# Changing a nanobody against a CoA-binding domain-containing protein

Target, a CoA-binding domain-containing protein or one domain of it: MERDSCTDDDIRKIYTLKNIAVVGMSKNPDKAAHYVPRYLIDNGFNVIPVNPTATEILGRKCYPTLLDVPDTVDIVDVFRPSDQVLQVIEESVKIKPKVIWLQEGIHNLEAEDVARKAGIPIVVFNRCMLAEHQRLF

Starting nanobody: DVQLVESGGGLVQPGGSLRLSCAASESIDSDDFSAWYRQGPGEQRELVAVILVSGSTYYADSVKGRFTISRDNAKNMVYLLMSNLRPEDTAVYYCNRFTIPPWGQGTQVTVSS

A model of the two together, with the target as the first chain:
């Protein structure tokens, strides 16, 4: 699986954005969809959980869908299967993030074009936000 | 408060050219992602061009080959060079930088014979 064309300097710049909606965030501490957002919280990011099956995760109000998030969102961090990525991007249009971040193993060949046509300038894919943060900071 | 100020718009004939400029009201980090958006009458704001910290660029299909985004880090300026303009390019153009949340007032581009 290929990854995006972002350089390390591009990725470092993305981490200056602090408001992260985590789509598919999990209550299960053994899953990446839990421990990656926990790492981000511990490192000063504002994590907004999105999961239709929970009302709270890691002490934070959890919203059923991206459309329910009232807060400013800079990054949509996606823990959904690759075949659901375009749906997540379509839901993101209303909240107008600057970045869609597809976690490790997640990619869709149309994602960059669909996101940019919707006004979302950056798609990062097949990268773990925890791993990249540890590597660069 | 840092504000973005767009300039360089105006009335041009089809096939003409304009260069838009984006300045910040204060000194800012020149190593930022920058973008141009536009909003036509009765339309949603759409992404036109992006330039990354690396210098990599993206363009909307409707403007590829006609528009060029660039920057001058020494002057902390971002530009959009628009060539071979068409009536459908008529819009208010806005610049955006990732680390500066507010939108500016934009600059009007009108392409009309």
């Amino acid at each position: 699986m290929e990854r995006d064309s972002c350089t390390d300097d591009d990725i470092r710049k993305i981490y200056t954005l602090k408001n992260i909606a985590v789509v598919g965030m999990s209550k299960n501490p053994d899953k990446a969809a839990h421990y990656v957002p926990r790492y981000l919280i511990d490192n000063g990011f504002n994590v907004i959980p999105v999961n239709p099956t929970a009302t709270e995760i890691l002490g934070r109000k959890c919203y059923p869908t991206l459309l329910d998030v009232p807060d400013t969102v800079d990054i949509v961090d996606v823990f959904r299967p690759s075949d659901q990525v375009l749906q997540v991007i379509e839901e993101s249009v209303k909240i107008k993030p600057k970045v869609i971040w597809l976690q490790e193993g997640i990619h869709n060949l149309e994602a960059e074009d669909v996101a940019r046509k919707a006004g979302i300038p950056i798609v990062v894919f097949n990268r773990c936000m925890l791993a990249e943060h540890q590597r660069l900071f | 408060d840092v504000q973005l100020v767009e300039s360089g718009g105006g009335l041009v004939q089809p096939g003409g050219s304009l260069r838009l400029s984006c300045a910040a009201s204060e000194s800012i980090d020149s190593d930022d992602f920058s973008a141009w958006y536009r909003q036509g009458p009765g339309e949603q704001r759409e992404l036109v061009a992006v330039i990354l910290v690396s210098g990599s660029t993206y363009y909307a299909d409707s403007v590829k080959g006609r528009f060029t985004i660039s920057r001058d880090n020494a002057k902390n300026m971002v530009y959009l060079l628009m060539s071979n303009l068409r009536p459908e390019d008529t819009a208010v153009y806005y610049c955006n930088r990732f680390t500066i949340p507010p939108w500016g007032q934009g600059t009007q581009v009108t392409v009309s014979s």

## The site

All structures and binding outcomes here were predicted by computer, and none was measured. Residues are numbered sequentially along each chain, without an antibody numbering scheme.

The site joined two parts of the target. An N-terminal helix and its flanking loops supplied Thr7, Asp9, Asp10, Lys13, Ile14, Thr16 and Leu17. A later helix, loop and strand supplied Asp113, Arg116, Gly119, Pro121 and Ile122, with Lys98 on a separate loop. The surface thus mixed hydrophobic side chains with charges of both signs.

In the starting nanobody, CDR1 met target Lys13 through Asp29 and Asp31, while its Phe33 spanned both parts of the site. CDR2 lay around target Asp10, and CDR3 faced target Lys98. Framework residues Tyr37, Leu47 and Tyr58 covered the target's Arg116, Gly119 and Pro121.

Each mutant was compared with the parent sequence, meaning the best design up to that point.

## S54G

With S54G in CDR2, the modelled interface was essentially unchanged. Binder Ser54 had rested against target Thr7 and formed both side-chain and backbone hydrogen bonds to target Asp10. Glycine kept only the backbone bond, while binder Val53 gained contact with Asp10. The serine hydroxyl therefore seemed dispensable, but removing it offered no advantage, and the parent sequence was kept.

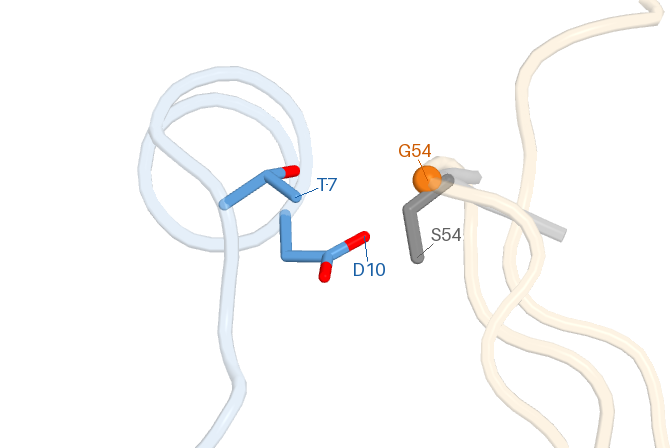
S54G beside target Thr7 and Asp10, with the old side chain in gray, the new residue in orange and target residues in blue. Each close-up shows one of several predicted models, with close polar atoms joined by dashes; some don't hold up in repeat predictions, and the text doesn't count them.

## S54Y and T99Q

Combining S54Y with T99Q in CDR3 was computed to be strongly unfavorable, and neither was kept. Binder Ser54 had fitted beside target Thr7 and Asp10, whereas Thr99 had only grazed target Lys13 and Thr16. The mutant could not be placed reliably on the target. A tyrosine ring may have been too bulky at the start of the helix, though the glutamine could also have contributed.

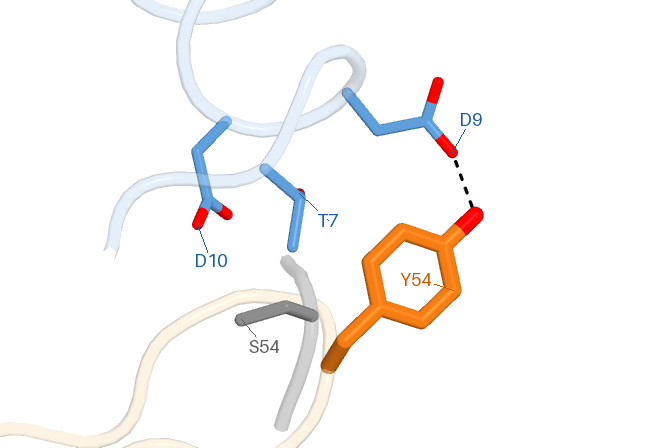
S54Y with target Thr7, Asp9 and Asp10.

## S54E and F98V

S54E together with F98V in CDR3 was expected to reduce affinity. Binder Glu54 still touched target Thr7 but lost the hydrogen bonds to Asp10, whose negative charge it now shared. Binder Phe98 had lain against target Leu17, Lys98, Pro121 and Ile122, and the smaller valine reached only Lys98 and Pro121.

Elsewhere, binder Asp31 traded its backbone hydrogen bond to target Lys13 for a salt bridge, and Leu52 lost contact with target Ile122. Charge repulsion and reduced packing were both possible costs, which this pair could not separate. The parent sequence stayed.

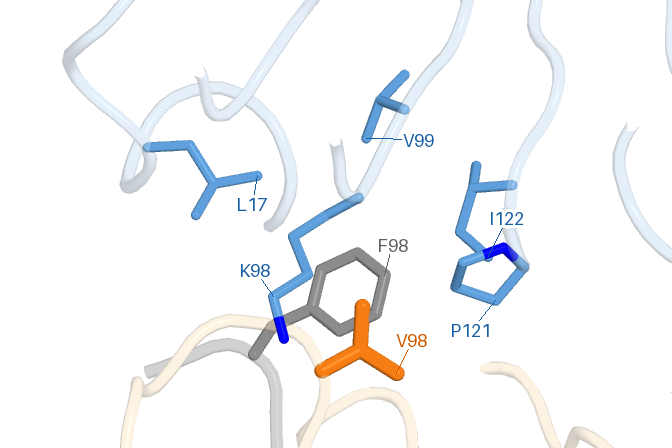
F98V among target Leu17, Lys98, Val99, Pro121 and Ile122.

## F98D

The modelled interface deteriorated sharply with F98D alone, and the change was dropped. No dependable binding arrangement emerged. The binder's phenylalanine had covered a largely nonpolar patch formed by target Leu17, Pro121 and Ile122. Burying a carboxylate there probably cost more in lost hydration than the nearby target Lys98 could repay.

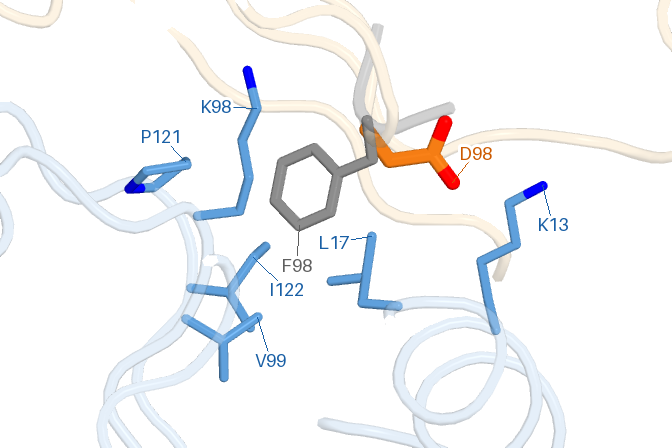
F98D with target Lys13, Leu17, Lys98, Pro121 and Ile122.

## N96Y and F98W

The CDR3 pair N96Y and F98W was computed to be unfavorable. Binder Asn96 had hydrogen-bonded to target Lys98, while tyrosine merely brushed that residue and Pro121. Binder Trp98 extended to target Lys13, Ile14 and Val99 but gave up Pro121, and binder Leu52 lost target Ile122. The wider reach of the indole apparently did not make up for what the pair disturbed, and neither change was retained.

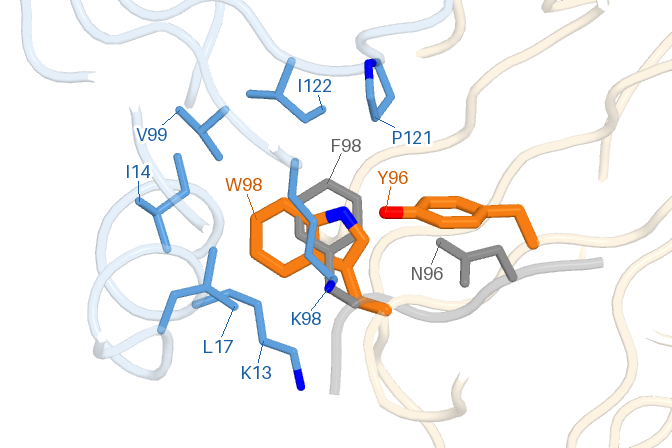
F98W and N96Y with target Lys13, Ile14, Leu17, Lys98, Pro121 and Ile122.

## S54N and F98D

A mutant carrying S54N and F98D was expected to reduce affinity greatly and was set aside. Its position on the target was too uncertain to assign contacts. F98D had already produced a similar result alone, so a charge against the nonpolar patch was a sufficient explanation. Little could be learned about how binder Asn54 suited target Asp10.

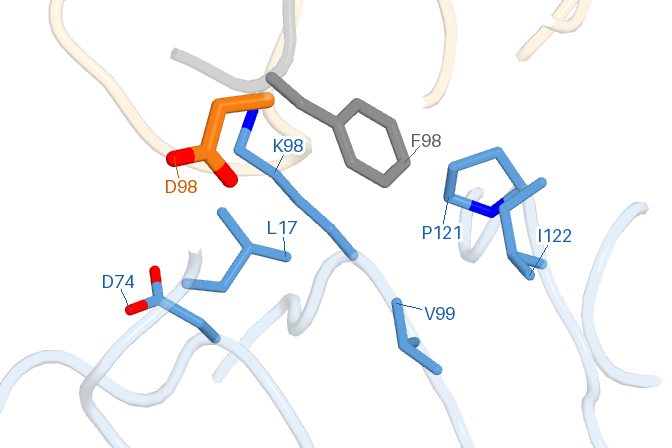
F98D laid onto the earlier design's pose, near target Leu17, Asp74, Lys98, Pro121 and Ile122.

## S30D and F98V

With S30D in CDR1 and F98V, the modelled interface improved, and this mutant became the parent sequence. Binder residue 30 made no lasting target contact as either serine or aspartate. Val98 again held target Lys98 and Pro121 while releasing Leu17 and Ile122. Binder Asp32 and Thr99 now leaned on target Lys13, and Val53 on target Asp10, although Leu52 lost target Ile122.

An aromatic ring was thus not essential at binder position 98, which cast suspicion on S54E in the earlier pairing. The gain might have come from the loops settling around target Lys13, but it could not be assigned to either change.

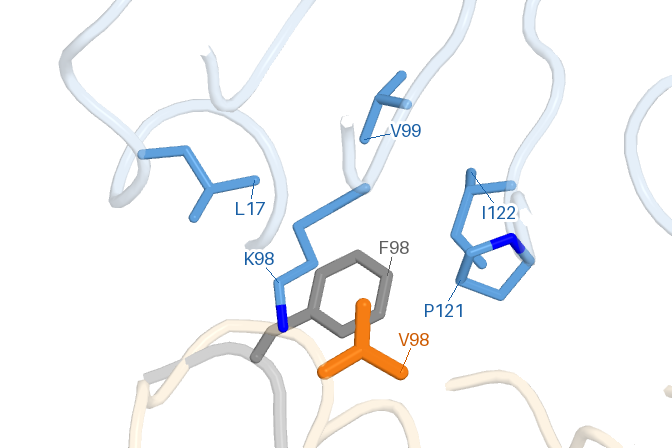
F98V facing target Leu17, Lys98, Val99, Pro121 and Ile122.

## V98I and T99F

Enlarging adjacent CDR3 residues through V98I and T99F was computed to be unfavorable. Binder Ile98 added contact with target Ile122 and a backbone hydrogen bond to target Lys98. Phe99 kept threonine's contacts with target Lys13 and Leu17 and also reached Ile14. However, binder Asp32 lost its packing against target Lys13, as did Val53 against target Asp9 and Asp10. Extra bulk in CDR3 may have shifted the other loops on the helix. The parent sequence was retained.

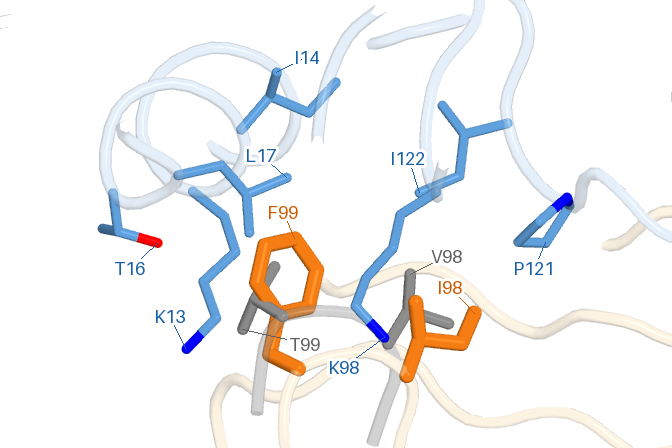
T99F and V98I with target Lys13, Ile14, Leu17, Lys98, Pro121 and Ile122.

## D30Q and L52A

D30Q in CDR1 with L52A in CDR2 was expected to enhance affinity, and both were carried forward. Binder Gln30, like the aspartate before it, had no persistent partner on the target. Leu52 had pressed against target Asp10, which alanine hardly reached. Withdrawing a hydrophobic side chain from a carboxylate may have helped, as may removing a charge from the acidic CDR1. The contacts did not settle the matter.

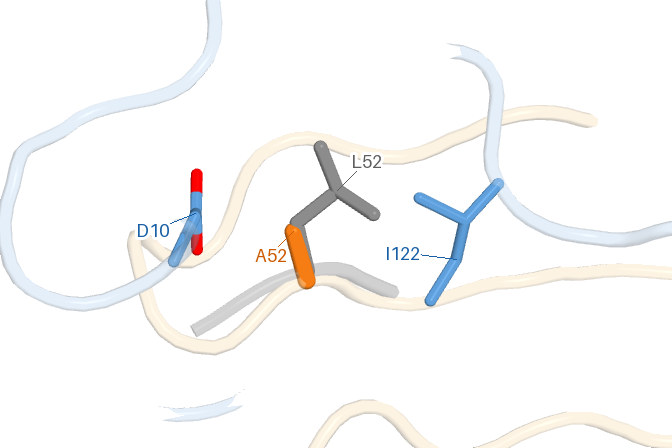
L52A beside target Asp10 and Ile122.

## D32T and V98I

The modelled interface deteriorated greatly when D32T in CDR1 accompanied V98I, so both were discarded. Binder Thr32 still touched target Lys13, and Ile98 kept target Lys98 while exchanging Pro121 for Ile122. Such modest differences did not explain so large an effect. Losing a negative charge near target Lys13 was one possible cause, and a poorer fit of isoleucine was another.

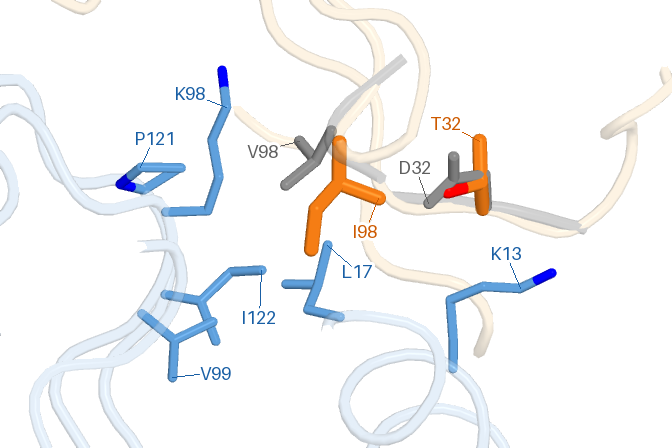
V98I and D32T with target Lys13, Leu17, Lys98, Pro121 and Ile122.

## S54K and N96D

Introducing charges through S54K and N96D was expected to reduce affinity. Binder Lys54 formed a salt bridge with target Asp9 but abandoned Thr7 and the hydrogen bonds to Asp10. Binder Asp96 replaced a hydrogen bond to target Lys98 with a salt bridge. Exposed ion pairs often yield little because water already solvates both partners, and these may not have offset the lost hold on Asp10. Neither change was adopted.

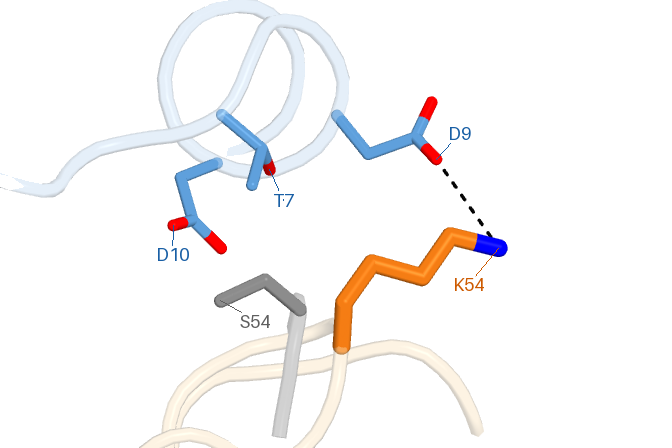
S54K near target Thr7, Asp9 and Asp10.

## F33N and S54T

F33N in CDR1, paired with S54T, was computed to be highly unfavorable, leaving the parent sequence in place. Binder Phe33 had bridged target Asp10, Lys13 and Ile14 on the helix and Ile122 on the strand. The mutant had no well-defined bound position. Replacing that ring with a small polar amide seemed more disruptive than adding a methyl group at position 54, although the two were not separated.

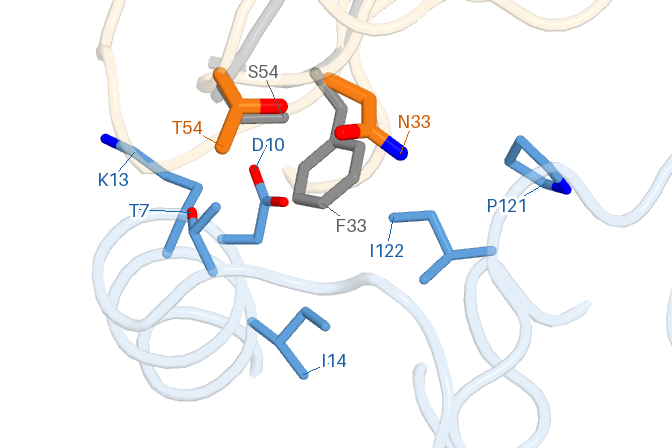
F33N and S54T laid onto the earlier design's pose, with target Thr7, Asp10, Lys13, Ile14 and Ile122.

## F33G

On its own, F33G made the modelled interface deteriorate severely, and it was not kept. No reliable complex was obtained. Glycine left no side chain to cover target Ile14 and Ile122, and may also have loosened CDR1. This single change tied the loss directly to binder position 33.

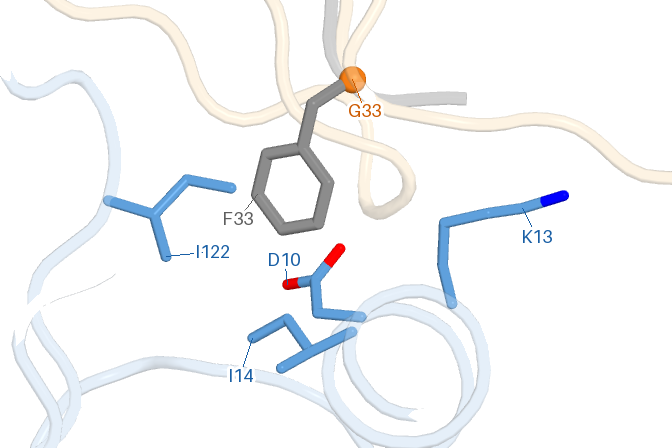
F33G laid onto the earlier design's pose, with target Asp10, Lys13, Ile14 and Ile122.

## F33R and Y58T

F33R with the framework change Y58T was expected to reduce affinity steeply. The mutant could not be positioned with confidence and was dropped. Arginine offered size but would have brought a positive charge near target Lys13 and the two isoleucines, Ile14 and Ile122. Y58T also removed a binder ring that had rested on target Arg116. The result fitted a need for nonpolar bulk at position 33, with the share due to Y58T unknown.

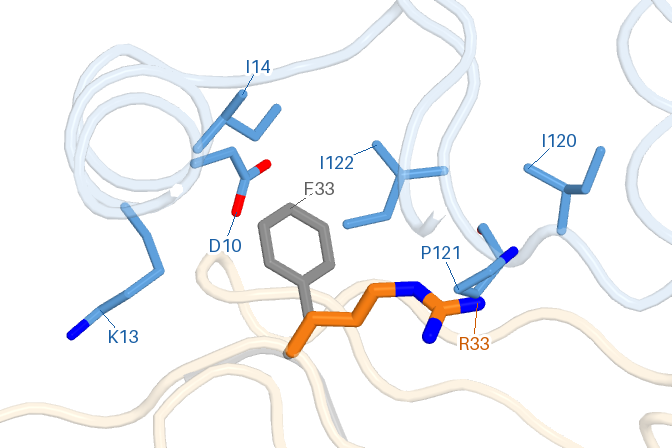
F33R laid onto the earlier design's pose, among target Asp10, Lys13, Ile14, Pro121 and Ile122.

## G55D

G55D in CDR2 was computed to be favorable and entered the parent sequence. Neither glycine nor aspartate at this binder position touched the target consistently, so direct contacts did not explain the gain. An effect on loop shape or on longer-range electrostatics was possible.

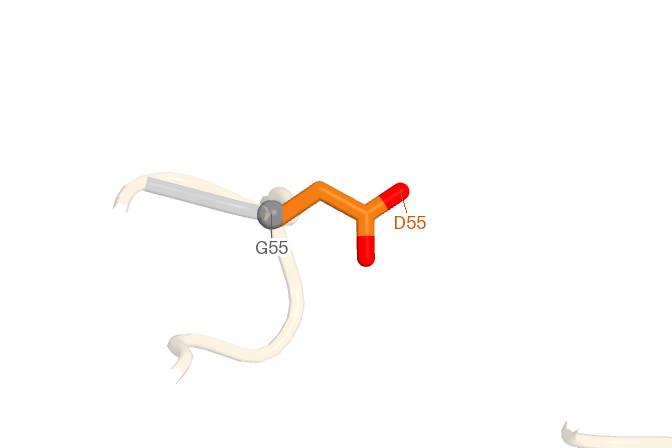
G55D, with no target residue close enough to be drawn.

## D32T and V98T

With D32T and V98T, the modelled interface deteriorated drastically, and the parent sequence stood. Binder Asp32 had lain against target Lys13. Val98, in this parent sequence, had contacted target Lys98, Pro121 and Ile122 and made a backbone hydrogen bond to that lysine. The mutant gave no trustworthy arrangement. Threonine resembles valine in shape but would have put a hydroxyl against a nonpolar surface. Both mutants containing D32T fared very poorly, yet each also altered position 98, so the cause remained unresolved.

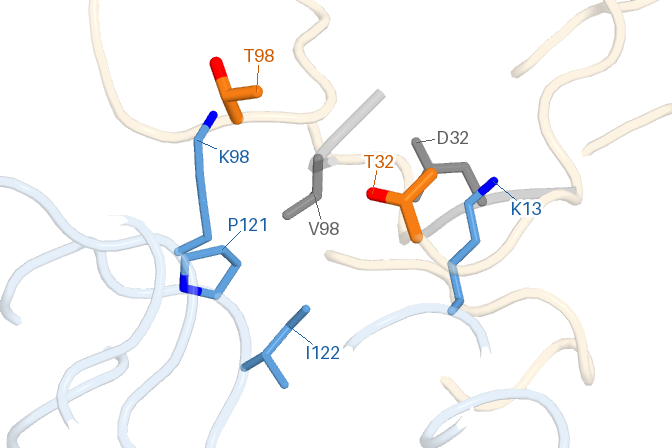
V98T and D32T laid onto the earlier design's pose, with target Lys13, Lys98, Pro121 and Ile122.

## The resulting design

Best sequence overall: DVQLVESGGGLVQPGGSLRLSCAASESIDQDDFSAWYRQGPGEQRELVAVIAVSDSTYYADSVKGRFTISRDNAKNMVYLLMSNLRPEDTAVYYCNRVTIPPWGQGTQVTVSS

It differed from the start by S30Q, L52A, G55D and F98V. Its interface was modelled with confidence and was computed to be far more favorable than the starting one.

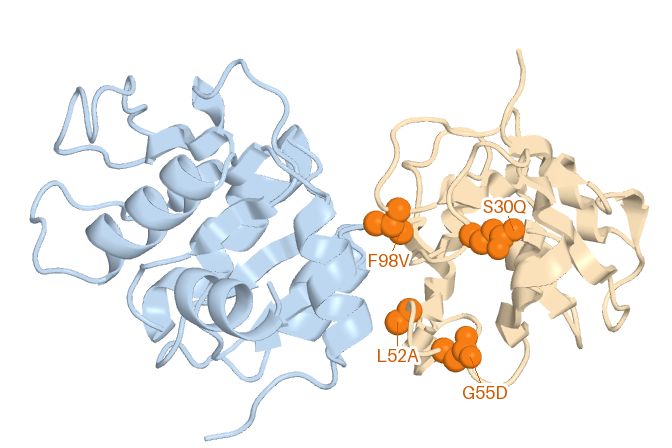
The whole final complex, with the target in pale blue, the binder in pale orange and the side chains that differ from the start as orange spheres.

## What this target wanted from a binder

The predictions favored a hydrophobic center built on binder Phe33, spanning target Ile14 and Ile122, and a nonpolar residue at binder position 98 against target Lys98 and Pro121. Valine sufficed there, while isoleucine and tryptophan appeared only in unfavorable pairs. Binder Tyr37, Leu47, Val50 and Tyr58 covered the target's Arg116 to Pro121 region, though their individual importance was not established.

Around that center, the predictions favored an acidic CDR1 near target Lys13, with Asp29, Asp31 and Asp32 retained. In CDR2 they favored a small residue at position 54, serine or glycine, which joined Val53 in backbone hydrogen bonding to target Asp10. Gln30, Ala52 and Asp55 accompanied gains despite little or no target contact, and only Asp55 was tested alone.

The predictions argued most clearly against removing the Phe33 ring or placing aspartate at binder position 98. Paired changes also cautioned against large or charged residues at position 54 and against extra bulk in CDR3, even when these created new salt bridges or wider packing.